# Mutating an antibody Fv against a DUF4387 protein

The target is a DUF4387 domain-containing protein from Bacillaceae, possibly a single domain of it: MKTLKDYAYMLRSKNAGPFNLTFDIIFHNQESYLKVVNSYIISQDKIAELYGCDPEQVQIYEYEKVSSIKISIPRRYPSGDIHDTDVFGAQQHVPLMNLEI

The starting binder is an antibody Fv with a heavy chain (HC) and a light chain (LC): VH: DVQLQESGPSLVKPSQTLSLTCSVTGDLVRKNFWSWIRKFPGNRLEYMGYVYNSPRLYYNPSLKSRISITRDTSKNQYYLDLNSVTTEDTATYYCANAPLDYWGQGTLVTVSA VL: DIVLTQSPATLSVTPGNSVSLSCRASQSIEDLLHWYQQKSHESPRLLIKYADELMSGIPSRFRGRGRGTRFRLSINSVETEDFGMYFCQQSAQKPLTFGGGTKLEIK

Modelled complex:
Amino acid sequence: MKTLKDYAYMLRSKNAGPFNLTFDIIFHNQESYLKVVNSYIISQDKIAELYGCDPEQVQIYEYEKVSSIKISIPRRYPSGDIHDTDVFGAQQHVPLMNLEI
Amino acid sequence: DVQLQESGPSLVKPSQTLSLTCSVTGDLVRKNFWSWIRKFPGNRLEYMGYVYNSPRLYYNPSLKSRISITRDTSKNQYYLDLNSVTTEDTATYYCANAPLDYWGQGTLVTVSA
Amino acid sequence: DIVLTQSPATLSVTPGNSVSLSCRASQSIEDLLHWYQQKSHESPRLLIKYADELMSGIPSRFRGRGRGTRFRLSINSVETEDFGMYFCQQSAQKPLTFGGGTKLEIK
């Protein structure tokens, strides 16, 4: 069984301003990129399911020439969750890493 | 299990629009990418395109601006519209999921005067 | 467009014998090649993805191999249920394209 981490050379999350969280996925090569893209598992609905957000607010950008995908989702801001933000900063990409392809 | 079923007219006149419906059960149309494929007489298969939420869609350039693939998530259906058909569009039309591992049974559409 | 050339066009075989079907790509597609079976009056059925990954529920007598431009589908000890059309399909480049098919028929 393969998951997204098996195809990705780099998979990172970062804050994009105060309201968005982004994930950057750089694939090992073009065939890894195409296998993931052509599985159609990376979709607004799947990402929203993984992260508990509105599918319509999920943005997915596919950059074929550089074999990479960028995903943007809205940040969640529960009151008083600074420690959750810090924890998610180190682990925010884990649900995405483990996505079965 | 996902099941797909094509429906629509079996006969269309040249220059008209061919319109087909795919009804999906066992999965939500909203959640996945959905394709149309056709098989011409002589067993030649052509991938026509897929639809998801805009702007995530694809149309085969060979069909240029004649093709439209749309969906209605409330009815759990998606659709093919092929404009300005000619007899060369006579084929068996299949709906399928985008990875092409679930297919409908196919529907023959004949384009004839 | 990537052209997939399948050979032979028709292959006649006695049940119990083994066969090998060929698919050649006009340019390298790595392992992004898939095999389908279509029996008479049925829809296509995905047998093998990514050249050699057998789909769940497909008998182990089916085996795929290849990389680059040359691919083969082998059926060890053909059974009567295996007769029909076989198509290869590539996913390396849009538009996705299919081979012209090989008809496997009883000898």

The site comprises helical residues Gln30, Glu31, Leu34, Lys35, Asn38, Ser39, Gln44 and Asp45, loop residues Tyr40, Ile42 and Ser43, and strand residues Ile60 and Glu62. Binder residues are marked HC or LC and numbered sequentially along each chain; unmarked residues are the target's.

All structures are models, and their effects on binding are computed rather than measured. Each mutant is compared with the parent, the best design so far.

## 1. HC Tyr50→Gly and LC Ala92→His

HC Tyr50, in CDR-H2, rests against Tyr40, while LC Ala92, in CDR-L3, grazes Leu34. Predicted affinity is far lower, and the parent stays. The mutant has no reliable pose. Removing an aromatic partner of Tyr40 could be costly, but the histidine may also be responsible.

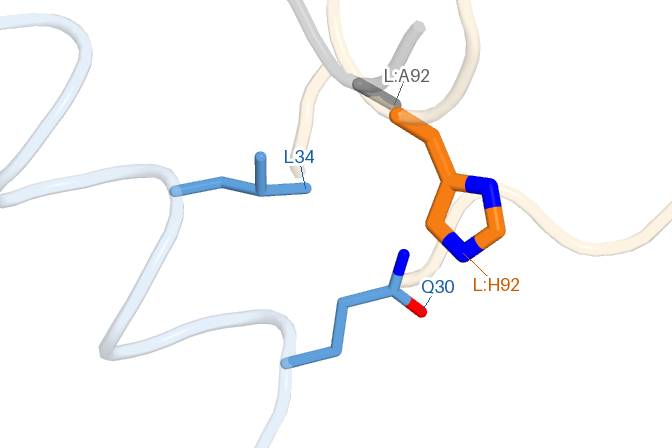
LC Ala92→His near Gln30 and Leu34, with the old side chain gray, the new one orange and target residues blue. The close-ups each come from a single predicted structure, whose polar contacts are dashed; the discussion ignores those that don't recur across predictions.

## 2. HC Pro55→Arg

HC Pro55, in CDR-H2, has no lasting contact with the target. The mutation is predicted to improve binding and is carried forward. Arginine finds no consistent partner either, so contacts do not explain the gain.

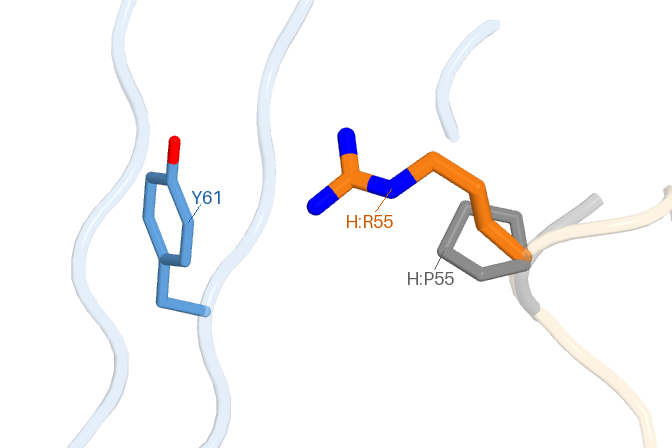
HC Pro55→Arg, shown with Tyr61.

## 3. LC Tyr50→Leu

LC Tyr50, in CDR-L2, lies against Lys35. Leucine is computed to be unfavorable and is dropped. It still touches Lys35, but a flat ring may suit the lysine's long side chain better than a branched aliphatic group does.

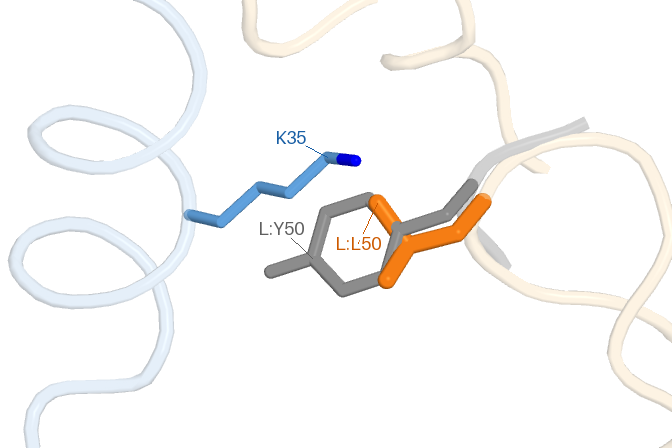
LC Tyr50→Leu beside Lys35.

## 4. LC Ala92→Tyr and LC Gln93→Glu

In CDR-L3, LC Ala92 only brushes Leu34, and LC Gln93 has no regular partner. Predicted affinity is higher, making this mutant the parent.

LC Tyr92 sits against Leu34 and hydrogen-bonds to Gln30, while LC Glu93 stays unengaged and LC Leu32 loses touch with Lys35. Tyrosine's ring and polar tip seem suited to this mixed patch, although this mutant cannot separate the two mutations.

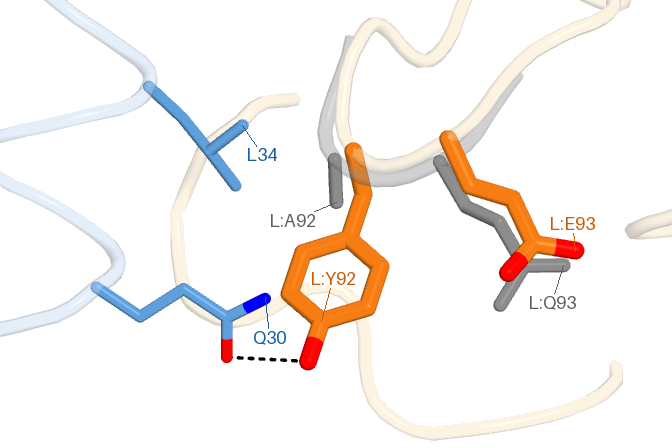
LC Ala92→Tyr and LC Gln93→Glu, shown with Gln30 and Leu34.

## 5. HC Tyr52→Phe

HC Tyr52, in CDR-H2, nestles against Ser43 and Gln44, hydrogen-bonding to Asp45 and to the backbone of Gln44 and Asp45. Phenylalanine is predicted to impair binding severely and is rejected. No dependable pose emerges. Since only the hydroxyl is removed, its hydrogen bonds probably anchor this part of the interface.

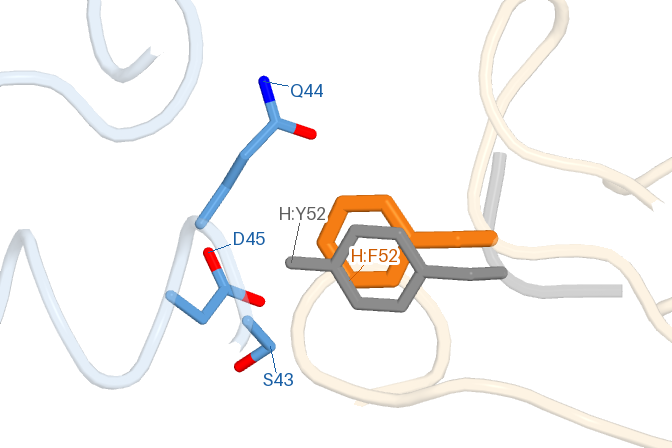
HC Tyr52→Phe beside Ser43, Gln44 and Asp45.

## 6. HC Tyr52→His and LC Tyr50→Trp

HC Tyr52 holds the stretch from Ser43 to Asp45, and in this parent LC Tyr50 both touches Lys35 and hydrogen-bonds to its backbone. The pair is computed to be strongly unfavorable and is discarded.

Histidine hardly reaches Ser43 and Gln44, and tryptophan keeps the Lys35 contact, but neither retains the hydrogen bonds. Given mutant 5, the HC change could be enough to explain the loss; tryptophan's share is unknown.

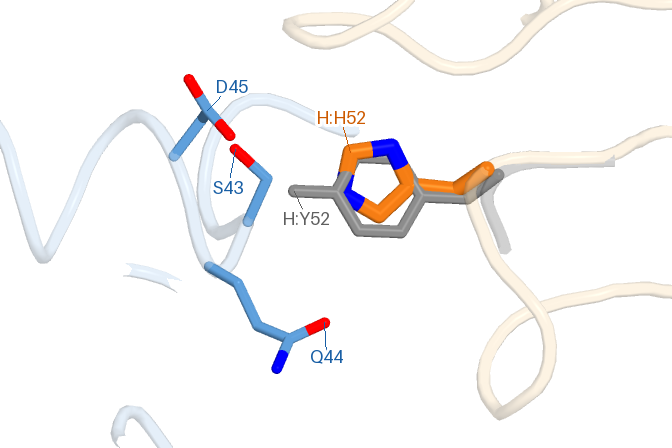
HC Tyr52→His beside Ser43, Gln44 and Asp45.

## 7. LC Tyr92→Asn

LC Tyr92 covers Leu34 and hydrogen-bonds to Gln30. With asparagine, predicted affinity is lower, so tyrosine stays. The shorter side chain skims Leu34 and loses Gln30, although LC Leu32 regains Lys35. Because LC Glu93 is unchanged, this supports a contribution from the tyrosine itself.

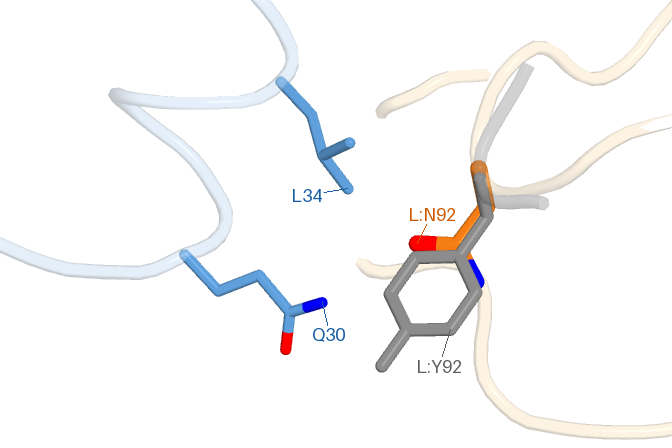
LC Tyr92→Asn near Gln30 and Leu34.

## 8. HC Phe33→Tyr

HC Phe33, in CDR-H1, presses against Tyr40 and Ser43. Predicted affinity is essentially unchanged, and the parent is kept. Tyrosine retains Tyr40 but not Ser43, suggesting that the ring's contact with Tyr40 matters most and the hydroxyl adds little.

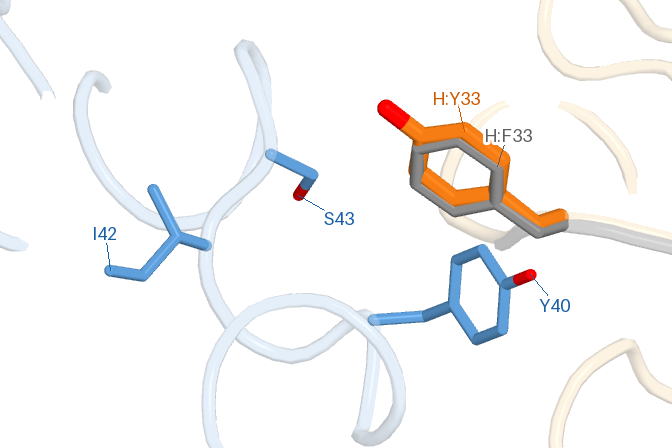
HC Phe33→Tyr, shown with Tyr40, Ile42 and Ser43.

## 9. HC Arg30→Val

HC Arg30, in CDR-H1, forms a salt bridge with Asp45. Valine is predicted to impair binding and is not adopted. Short and uncharged, it scarcely meets Asp45, so the lost charge pairing is the likely cost.

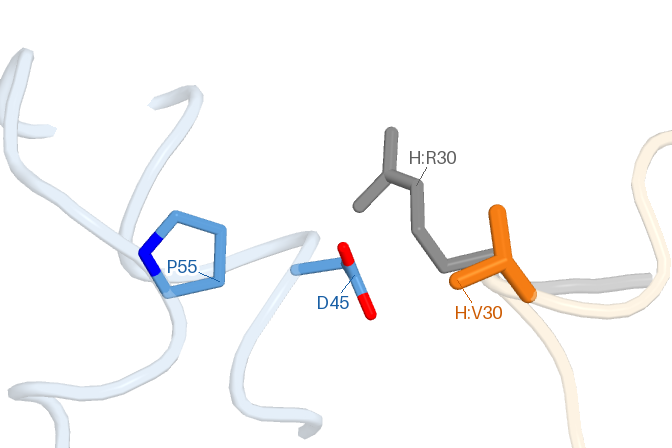
HC Arg30→Val, shown with the target's Asp45 and Pro55.

## 10. HC Asn53→Ala and HC Ala98→Ser

HC Asn53, in CDR-H2, hydrogen-bonds to Gln44, and HC Ala98, in CDR-H3, touches Tyr40. Together the mutations are computed to be highly unfavorable, and neither is kept. The pose becomes uncertain. The lost hydrogen bond, a new polar group against the Tyr40 ring, or both could be responsible.

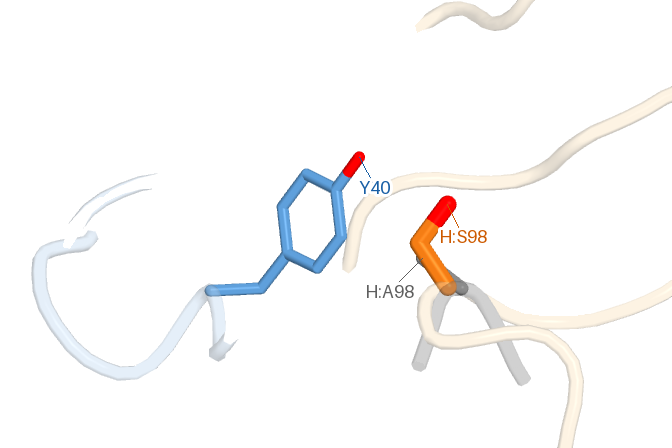
HC Ala98→Ser beside Tyr40.

## 11. HC Tyr52→Asn and HC Ala98→Trp

HC Tyr52 hydrogen-bonds to Gln44 and Asp45, while HC Ala98 fits against Tyr40. Predicted affinity is much lower, leaving the parent in place. The mutant cannot be positioned with confidence. Asparagine is probably too short to replace tyrosine's bonds, and tryptophan may crowd Tyr40, but their effects cannot be separated.

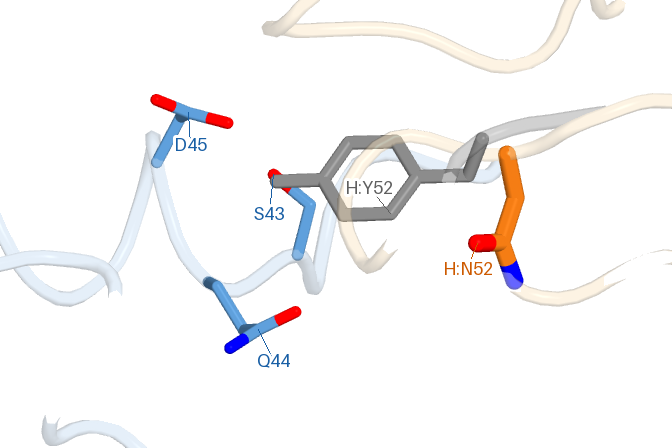
HC Tyr52→Asn laid onto the parent's pose, with Ser43, Gln44 and Asp45.

## 12. HC Phe33→Gln

The ring of HC Phe33 contacts Tyr40 and Ser43. Glutamine is predicted to impair binding greatly and is set aside. It yields no trustworthy pose. Since tyrosine is tolerated here and this flexible polar side chain is not, the position appears to need a ring.

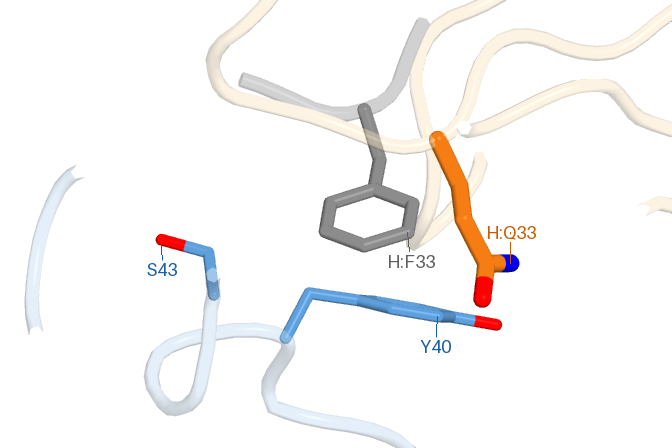
HC Phe33→Gln beside Tyr40 and Ser43.

## 13. HC Pro99→Trp

HC Pro99, in CDR-H3, also leans on Tyr40. The mutation is computed to be very unfavorable, so proline remains. Tryptophan contacts Ser39 instead, and HC Phe33 loses Ser43. The bulky indole, or the loss of proline's rigidity, probably disturbs the fit around Tyr40.

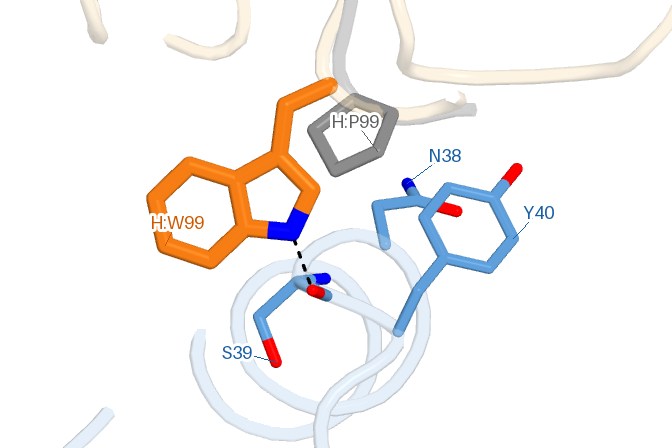
HC Pro99→Trp near Asn38, Ser39 and Tyr40.

## 14. HC Arg30→His and LC Asp31→Tyr

HC Arg30 pairs with Asp45. LC Asp31, in CDR-L1, forms a salt bridge with Lys35 but lies near the like-charged Glu31. Predicted affinity is sharply lower, and the parent stands.

Histidine makes only glancing contact with Asp45, and tyrosine has no stable partner. LC Glu53 picks up a salt bridge to Lys35, apparently without making up the loss. Either mutation may contribute.

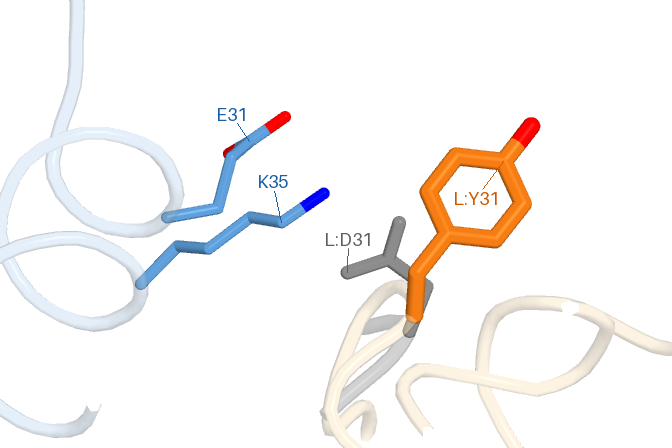
LC Asp31→Tyr near Glu31 and Lys35.

## 15. LC Asp31→Ser

LC Asp31 is attracted by Lys35 and repelled by Glu31. Serine is predicted to improve binding, and this mutant becomes the parent.

LC Ser31 hydrogen-bonds to both residues. A small neutral hydroxyl can donate and accept, so it probably serves both charges without the repulsion, where the bulkier tyrosine engages neither. Elsewhere, LC Tyr92 settles against Gln30, and HC Arg56 replaces HC Asn53 in hydrogen-bonding to Gln44.

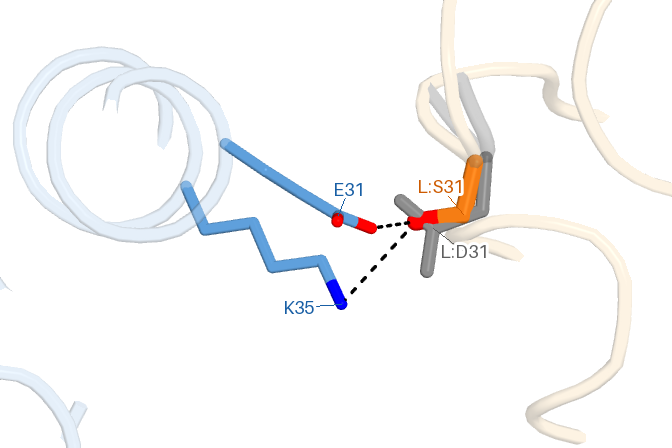
LC Asp31→Ser beside Glu31 and Lys35.

## 16. LC Ser91→Asn

LC Ser91, in CDR-L3, hydrogen-bonds to Asn38 through its own backbone. Asparagine is computed to be about neutral, so serine is retained. The bond survives, as expected for a main-chain interaction, and added contact with Asn38 brings no clear benefit.

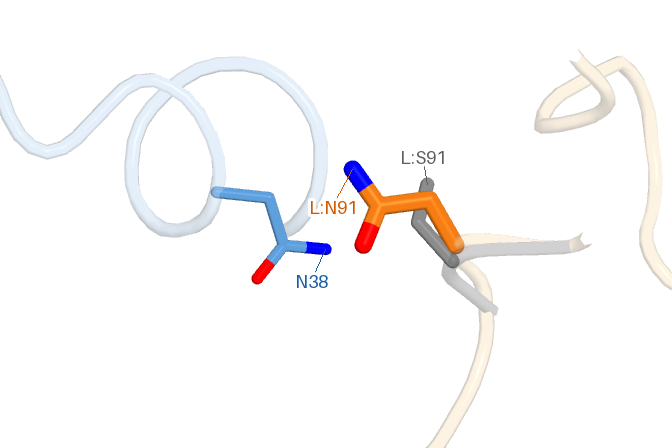
LC Ser91→Asn beside Asn38.

## 17. HC Arg56→Ser

HC Arg56, in CDR-H2, hydrogen-bonds to Gln44 and forms a salt bridge with Glu62. Predicted affinity is about the same, and the parent is unchanged. Serine makes neither contact, but HC Asn53 recovers its bond to Gln44. That may compensate, and the salt bridge seems to be worth little.

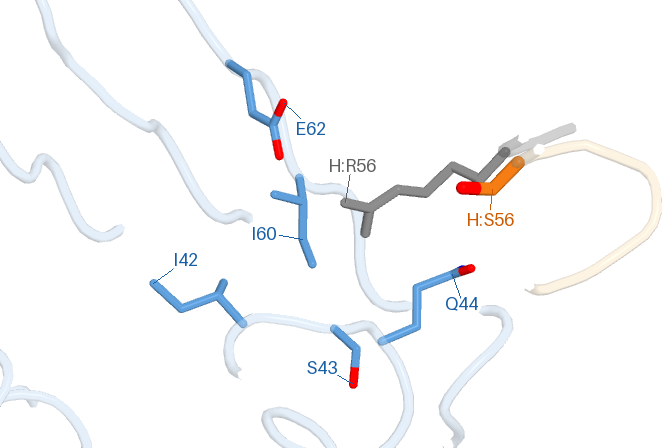
HC Arg56→Ser, shown with Ile42, Ser43, Gln44, Ile60 and Glu62.

## 18. LC Leu32→Phe

LC Leu32, in CDR-L1, tucks against Glu31 and Leu34. Phenylalanine is predicted to impair binding markedly and is not kept.

The ring keeps both contacts and adds Lys35, but LC Tyr50 loses its hydrogen bond to the Lys35 backbone and LC Glu30 no longer rests on Glu31. The bond to Gln44 also passes from HC Arg56 to HC Asn53. The larger side chain probably pushes its neighbors out of position.

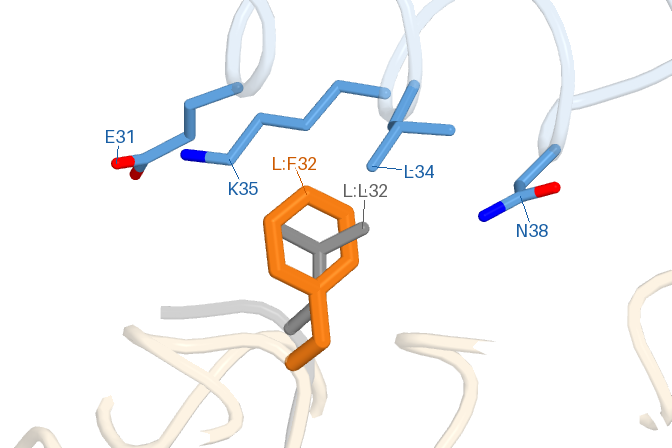
LC Leu32→Phe among Glu31, Leu34, Lys35 and Asn38.

## The final design

The best design overall is mutant 15, carrying HC Pro55→Arg, LC Asp31→Ser, LC Ala92→Tyr and LC Gln93→Glu. Its interface is confidently modelled, and its predicted affinity is far higher than that of the starting Fv.

Its sequence is: VH: DVQLQESGPSLVKPSQTLSLTCSVTGDLVRKNFWSWIRKFPGNRLEYMGYVYNSRRLYYNPSLKSRISITRDTSKNQYYLDLNSVTTEDTATYYCANAPLDYWGQGTLVTVSA VL: DIVLTQSPATLSVTPGNSVSLSCRASQSIESLLHWYQQKSHESPRLLIKYADELMSGIPSRFRGRGRGTRFRLSINSVETEDFGMYFCQQSYEKPLTFGGGTKLEIK

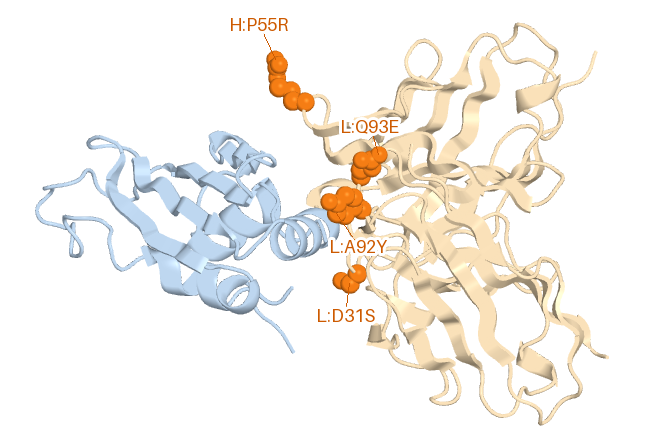
The final complex, with the target pale blue, the binder pale orange and side chains that differ from the start as orange spheres.

## What this target wants from a binder

On the heavy chain, the predictions favor tyrosine at HC 52, with its hydroxyl directed at Gln44 and Asp45. Around Tyr40, they favor an aromatic ring at HC 33 and compact HC Pro99. HC Tyr50 and HC Ala98 complete that cluster, though neither is mutated alone. Arginine is preferred at HC 30, even though its salt bridge to Asp45 is not evident in the final model, and at HC 55, for reasons the contacts leave open.

On the light chain, they favor a small neutral hydroxyl at LC 31 for Glu31 and Lys35, leucine at LC 32, tyrosine at LC 50 against Lys35, and tyrosine at LC 92 spanning Gln30 and Leu34. LC 91 and HC 56 each tolerate the one alternative tried.

The predictions argue against removing the HC Tyr52 hydroxyl, giving up the rings at HC 33, LC 50 or LC 92, placing an acid at LC 31, or adding bulk at HC 99 or LC 32, where new contacts come at the expense of existing ones.